Mutating a nanobody against a DUF465 domain-containing protein

The target is a DUF465 domain-containing protein with this sequence: MDTIEAKKNLEIYKRNLSRLEDYNHLFSGHIFKTECFREEKILRTRIENLENALAKEAKRNKSAAMR

The starting nanobody, numbered sequentially rather than by an antibody scheme, is: EVQLVESGGGLVQPGGSLTLSCAASGFSVSLAVMAWYRQAPGKKRELVAGIGRAGDTEYMDSVKGRFTISRDNAKNSVYLQMNSLRAEDTAVYYCATIWFNSDSSTPFDVEALWGQGTLVTVSS

All structures and changes in binding described here are computed predictions, not measurements.

Problem. The binder's Ile98, in CDR3, rests against the target's aromatic Tyr23, Phe27 and Phe32. What does Ile98→Leu do?

Solution. The mutation is predicted to be harmless but no help, so the starting design remains the incumbent, the best design so far and the basis for the next variant. Leucine keeps target Tyr23 and Phe32 and trades Phe27 for Leu20. This patch seems to accept either hydrophobic isomer.

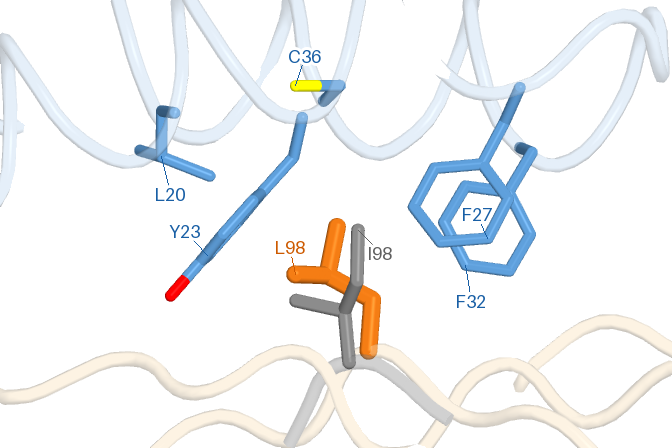
Ile98→Leu beside target Leu20, Tyr23, Phe27 and Phe32, with the old side chain gray, the new one orange and target residues blue. The close-ups each come from a single predicted structure, whose polar contacts are dashed; a bond that most other predictions lack is treated as absent in the text.

Problem. Ala112 in CDR3 lies against target Tyr23 and Phe27, and its backbone hydrogen-bonds to that tyrosine. How does Ala112→Asp fare?

Solution. The variant is predicted to bind worse and is set aside. It has no reliable modelled pose, so its contacts are unknown. A plausible cause is the cost of stripping water from a carboxylate to fit it against aromatic rings.

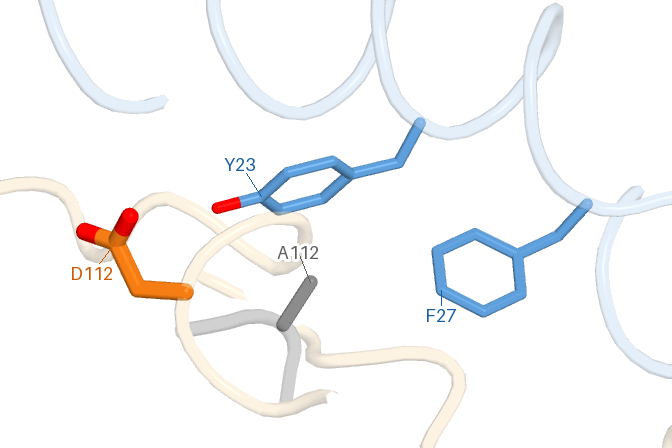
Ala112→Asp laid onto the earlier design's pose, with target Tyr23 and Phe27.

Problem. Glu111 in CDR3 only grazes the target's Arg19 and Tyr23. What follows when Glu111→Arg reverses its charge?

Solution. The modelled interaction gets stronger, and this variant becomes the incumbent. Arg111 sits near the like charge of target Arg19, which does not explain the gain. The benefit may lie elsewhere in the loop: binder Ser102 gains a hydrogen bond to target Glu39, and binder Phe108 settles against target Tyr13 and Asn16, although the binder's Pro107 and Asp109 give up some contacts.

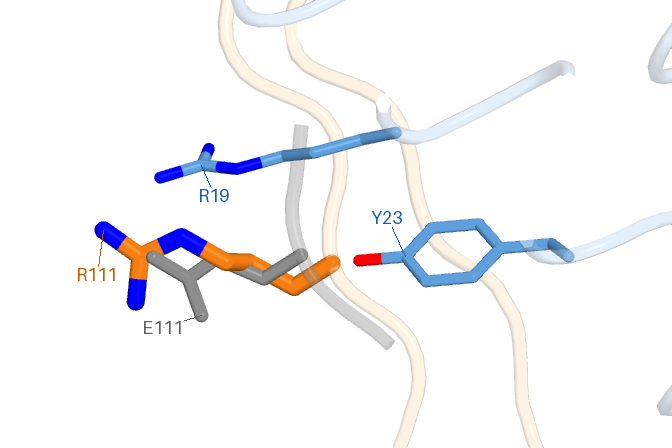
Glu111→Arg with target Arg19 and Tyr23.

Problem. Asp109 in CDR3 forms a salt bridge with target Arg19. How does Asp109→Thr compare with the incumbent?

Solution. The two are about level by the score, and aspartate stays. Threonine loses the bridge and merely brushes target Asn16, while binder Phe108 gains contact with target Glu39. The bridge may be worth little, as is common when water competes for the charges.

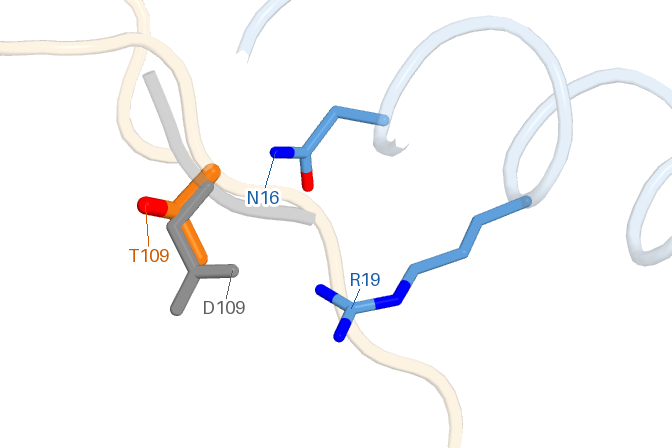
Asp109→Thr with target Asn16 and Arg19.

Problem. Val110 in CDR3 nestles among target Asn16, Arg19, Leu20 and Tyr23, with backbone hydrogen bonds to Asn16 and Arg19. What is the effect of Val110→Ile?

Solution. The mutation is predicted to be harmful, so valine is kept. Isoleucine has the same partners, but binder Phe108 loses its packing against target Tyr13, Asn16 and Leu43, even as the binder's Pro107 and Asp109 regain contacts. The extra carbon probably shifts the loop at a site that valine already fills.

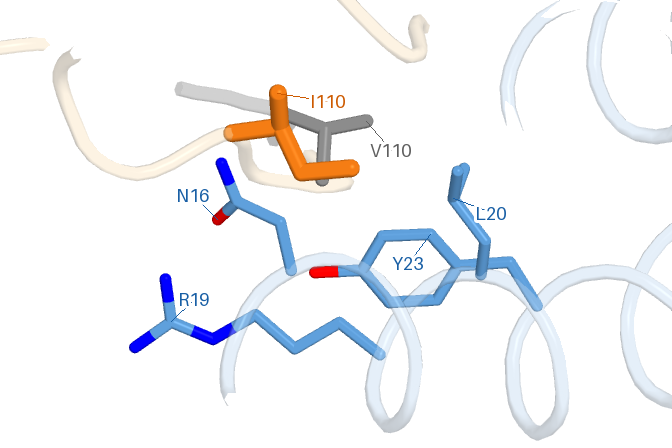
Val110→Ile among target Asn16, Arg19, Leu20 and Tyr23.

Problem. Val110→Trp puts an aromatic side chain in the same binder position, where valine meets the target helix from Asn16 to Tyr23. What happens?

Solution. This variant is far inferior by the score and is dropped. It cannot be placed on the target with confidence. The bulky indole probably does not fit while the backbone stays close enough to hydrogen-bond, in keeping with the milder penalty for isoleucine.

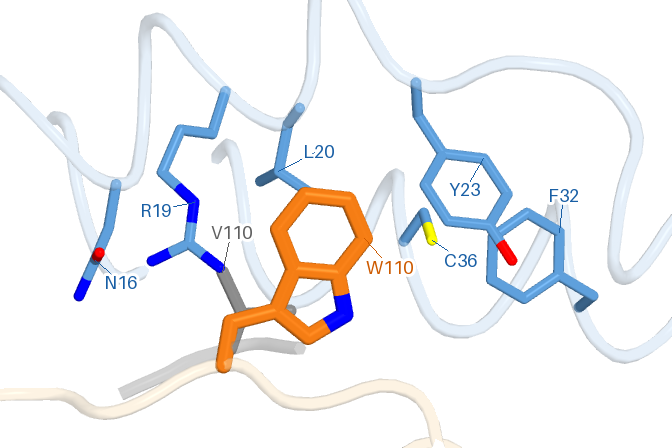
Val110→Trp with target Asn16, Arg19, Leu20, Tyr23, Phe32 and Cys36.

Problem. Asp109→Tyr replaces the binder's salt-bridge partner for target Arg19 with a large, neutral ring. Does predicted binding change?

Solution. It stays about the same, and the incumbent stands. Like threonine, tyrosine makes only glancing contact with target Asn16, while the binder's Arg53 and Phe108 gain packing against target Glu39. Such different residues scoring alike suggests that this side chain contributes little.

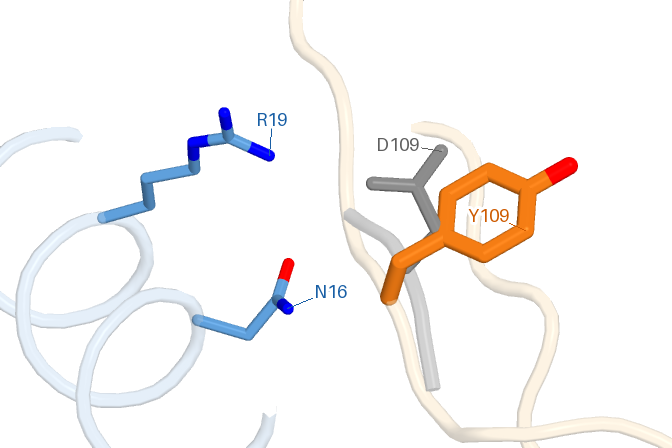
Asp109→Tyr beside target Asn16 and Arg19.

Problem. Glu58 in CDR2 lies along target Gly29, His30 and Ile31 and hydrogen-bonds to the backbone of His30 and Ile31. How does Glu58→Phe turn out?

Solution. The modelled interaction gets much weaker, and glutamate is retained. No trustworthy pose emerges. The carboxylate probably caps exposed backbone NH groups at the start of a target helix, a job that a phenyl ring cannot do.

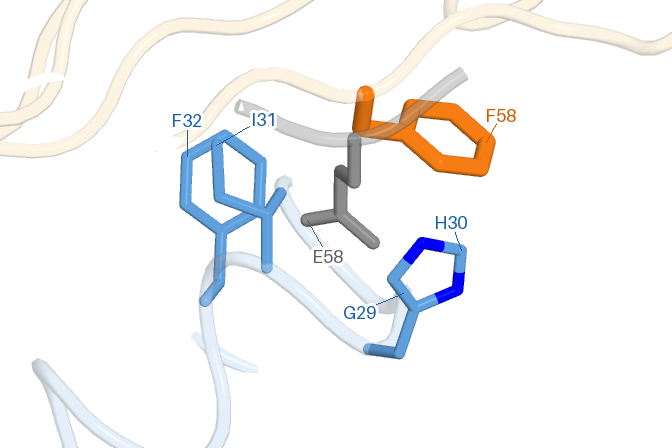
Glu58→Phe with target Gly29, His30, Ile31 and Phe32.

Problem. Phe100 in CDR3 leans on the target's Glu35 and Glu39. What comes of Phe100→His?

Solution. The variant is inferior by the score and is not kept. Histidine touches and hydrogen-bonds to target Glu39 but no longer packs against Glu35. The binder also loses hydrogen bonds from its Arg53 backbone to target Glu35 and from its Ser102 to target Glu39. The new bond apparently cannot make up for the broader ring and the contacts around it.

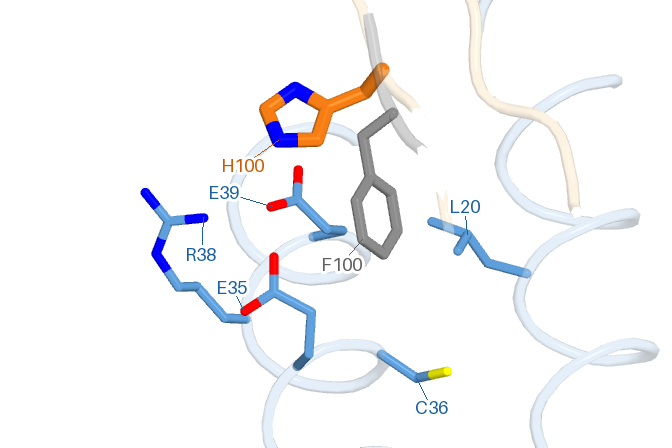
Phe100→His with target Glu35, Cys36, Arg38 and Glu39.

Problem. The binder's Arg111 lies close to the positive charge of target Arg19. How does the neutral substitution Arg111→Gln do?

Solution. It is predicted to bind worse, so arginine stays. Glutamine just skims target Tyr23, and the binder loses contacts from Ser102 to target Glu39, Phe108 to target Tyr13 and Val110 to target Arg19. Arginine's advantage therefore seems to go beyond removing glutamate's charge, perhaps through the way the loop sits.

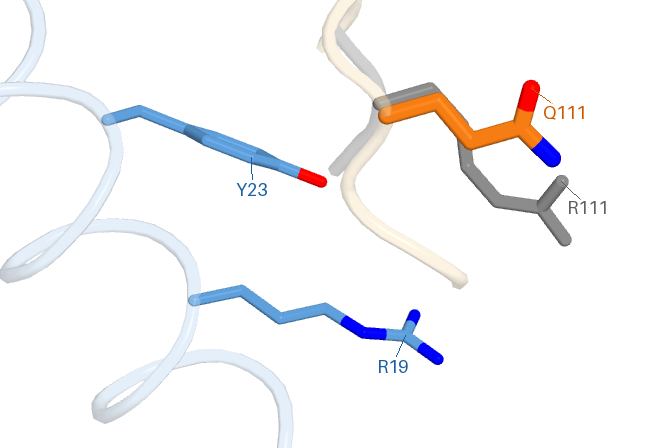
Arg111→Gln near target Arg19 and Tyr23.

Problem. In the incumbent, Pro107 of CDR3 touches target Ile12. What does Pro107→Leu bring?

Solution. The modelled interaction is essentially unchanged, and proline remains. Leucine hardly reaches target Asn9 and Ile12, and the binder's Ser102 and Phe108 shed some contacts, including the serine's hydrogen bond to target Glu39. Neither that bond nor the proline ring appears essential.

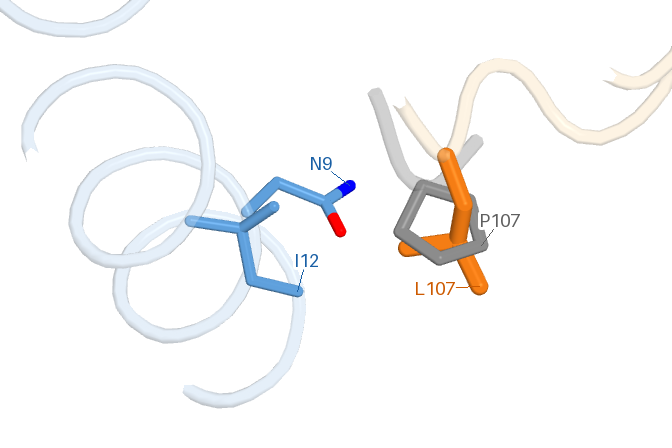
Pro107→Leu with target Asn9 and Ile12.

Problem. Glu58→Trp places an indole where the binder's glutamate bonds to the backbone of target His30 and Ile31. What is the result?

Solution. The mutation is predicted to be very harmful and is rejected. As with phenylalanine, the complex is too uncertain for contacts to be read. Tryptophan can donate a hydrogen bond, but this site probably needs an acceptor and may lack room for a ring.

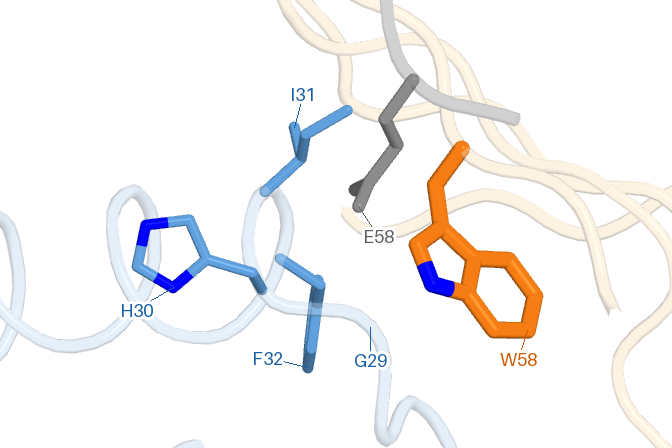
Glu58→Trp beside target Gly29, His30, Ile31 and Phe32.

Problem. Val33 in CDR1 contacts the target's Phe32 and Glu35. How does Val33→Ala compare?

Solution. It is predicted to bind about as well, which leaves the incumbent in place. Alanine reaches the same partners, while binder Ala96 gains contact with target Phe32 and binder Phe108 with target Glu39. Neighbouring packing may compensate for the missing methyl groups.

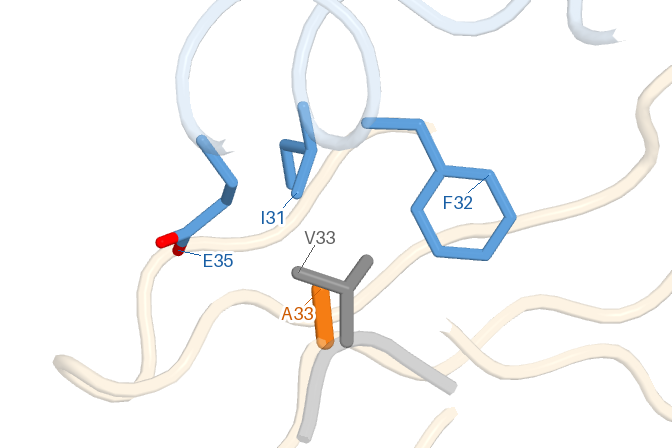
Val33→Ala with target Ile31, Phe32 and Glu35.

Problem. The binder's Ala112 meets target Tyr23 and Phe27. What happens with the smaller, more flexible residue of Ala112→Gly?

Solution. The modelled interaction gets weaker, and alanine is kept. Glycine preserves the backbone hydrogen bond to target Tyr23 but loses the packing against the rings, and the binder's Ser102 and Phe108 lose contacts too. Taken with the aspartate result, this suggests that a small nonpolar side chain fills the space and steadies the loop.

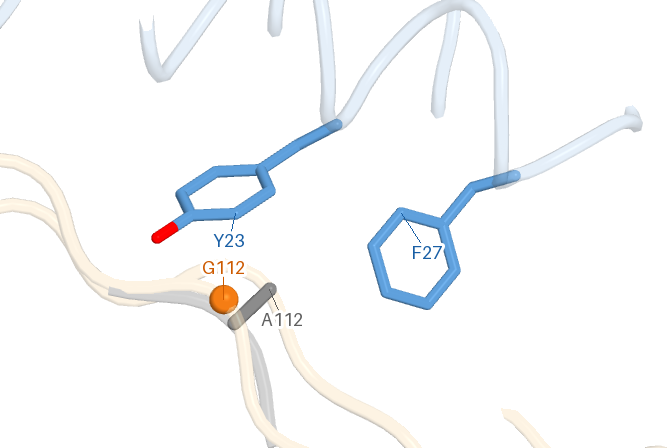
Ala112→Gly against target Tyr23 and Phe27.

Problem. Thr57 in CDR2 has only faint contact with target Ile31. Does Thr57→Val, which swaps a hydroxyl for a methyl, matter?

Solution. By the score it makes no real difference, and it is not carried forward. Valine is just as marginal a neighbour of target Ile31, so the added hydrophobic surface probably goes unused.

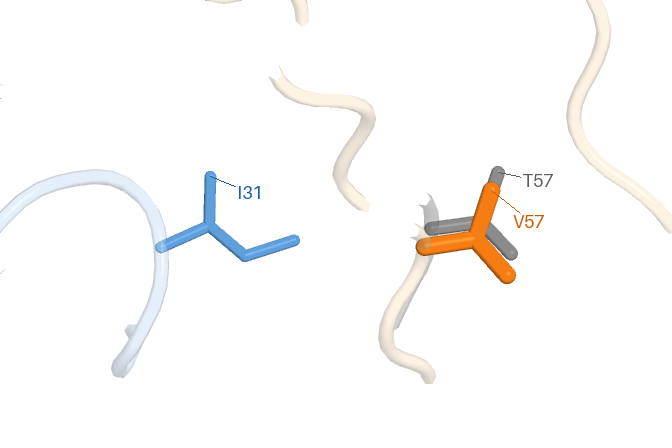
Thr57→Val with target Ile31.

Problem. Asp56 in CDR2 sits near another negative charge, the target's Glu35. What does Asp56→Trp do?

Solution. The variant is predicted to bind worse and is discarded. The like-charge pairing disappears, but tryptophan only grazes target Ile31. Binder Ser102 loses its bond to target Glu39, a loss tolerated with Pro107→Leu, so the contacts offer no clear explanation.

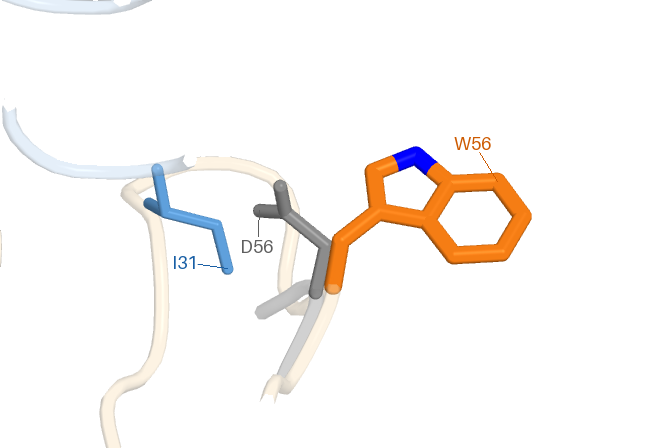
Asp56→Trp near target Ile31.

Problem. Thr106 in CDR3 makes no consistent contact with the target. How does Thr106→Gly fare?

Solution. The mutation is predicted to be harmless, with no gain to displace the incumbent. Glycine comes just within reach of target Arg46, and binder Val110 loses its packing against target Arg19. The threonine side chain seems to have little role at the interface.

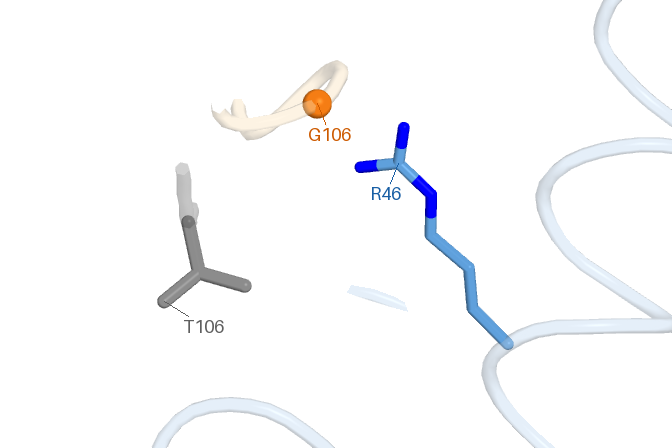
Thr106→Gly with target Arg46, the old binder laid onto the new pose.

Problem. Phe108 in CDR3 lies against target Tyr13, Asn16 and Leu43, and its backbone hydrogen-bonds to Asn16. What is the effect of Phe108→Tyr?

Solution. This variant is superior by the score and becomes the incumbent. Tyrosine keeps those contacts and adds both packing and a hydrogen bond with target Glu39, while binder Ser102 gives up its bond to that residue. The likely advantage is that the hydroxyl finds a carboxylate partner without costing the ring its packing.

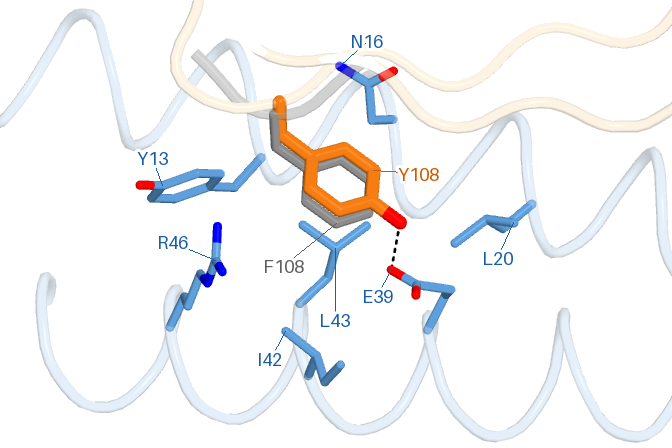
Phe108→Tyr among target Tyr13, Asn16, Leu20, Glu39 and Leu43.

Problem. The binder's Glu58 still runs along target Gly29, His30 and Ile31, bonding to the backbone there. How does the compact, rigid residue of Glu58→Pro do?

Solution. The mutation is predicted to be harmful, so glutamate stays. Proline keeps only the packing against target Ile31, which binder Val33 now touches too. The hydrogen bonds are gone, supporting the inference that this site needs an acceptor, which neither proline's side chain nor the aromatic rings supply.

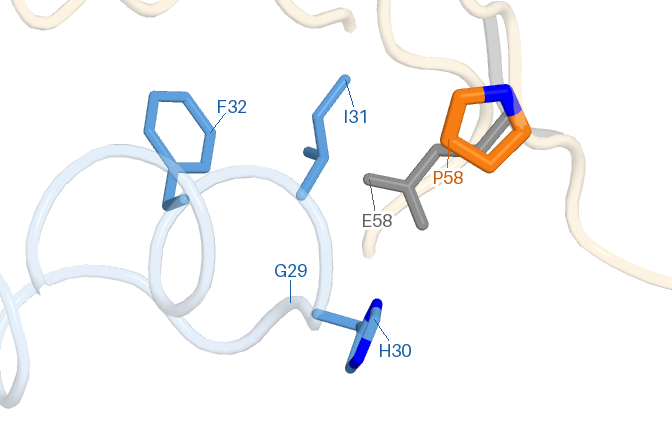
Glu58→Pro with target Gly29, His30, Ile31 and Phe32.

The best design overall carries Glu111→Arg and Phe108→Tyr. It is predicted to bind far better than the start, and its interface is modelled with moderate confidence. Its sequence is: EVQLVESGGGLVQPGGSLTLSCAASGFSVSLAVMAWYRQAPGKKRELVAGIGRAGDTEYMDSVKGRFTISRDNAKNSVYLQMNSLRAEDTAVYYCATIWFNSDSSTPYDVRALWGQGTLVTVSS

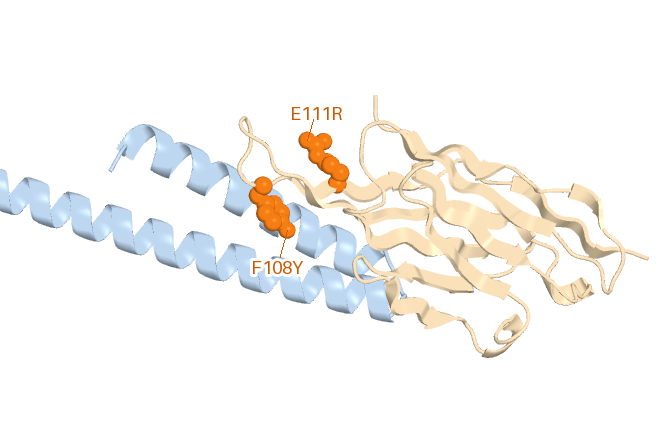
The whole final complex, with the target pale blue, the binder pale orange and the side chains from Phe108→Tyr and Glu111→Arg as orange spheres.

The predictions favor a binder whose CDR3 fits closely against the target's helices. Binder position 108 does best with tyrosine, which packs against target Tyr13, Asn16 and Leu43 while bonding to Glu39. Position 110 suits a compact valine, with its backbone bonded to target Asn16 and Arg19. Phenylalanine is preferred to histidine at 100, and arginine to glutamate or glutamine at 111, although the arginine's own contacts do not show why.

The target's aromatic patch of Tyr23, Phe27 and Phe32 favors nonpolar partners: alanine at binder position 112 and isoleucine or leucine at 98, alongside the untested framework residues Tyr37 and Trp114. In CDR2, the predictions favor Glu58 as a hydrogen-bond acceptor for the backbone of target His30 and Ile31, while the binder's Arg53, also untested, forms salt bridges with target Glu35 and Glu39.

On the binder, the predictions argue against extra bulk at 110, aspartate or glycine at 112, aromatic residues or proline at 58, and tryptophan at 56. Positions 33, 57, 106, 107 and 109 tolerate the mutations tried, with no predicted gain.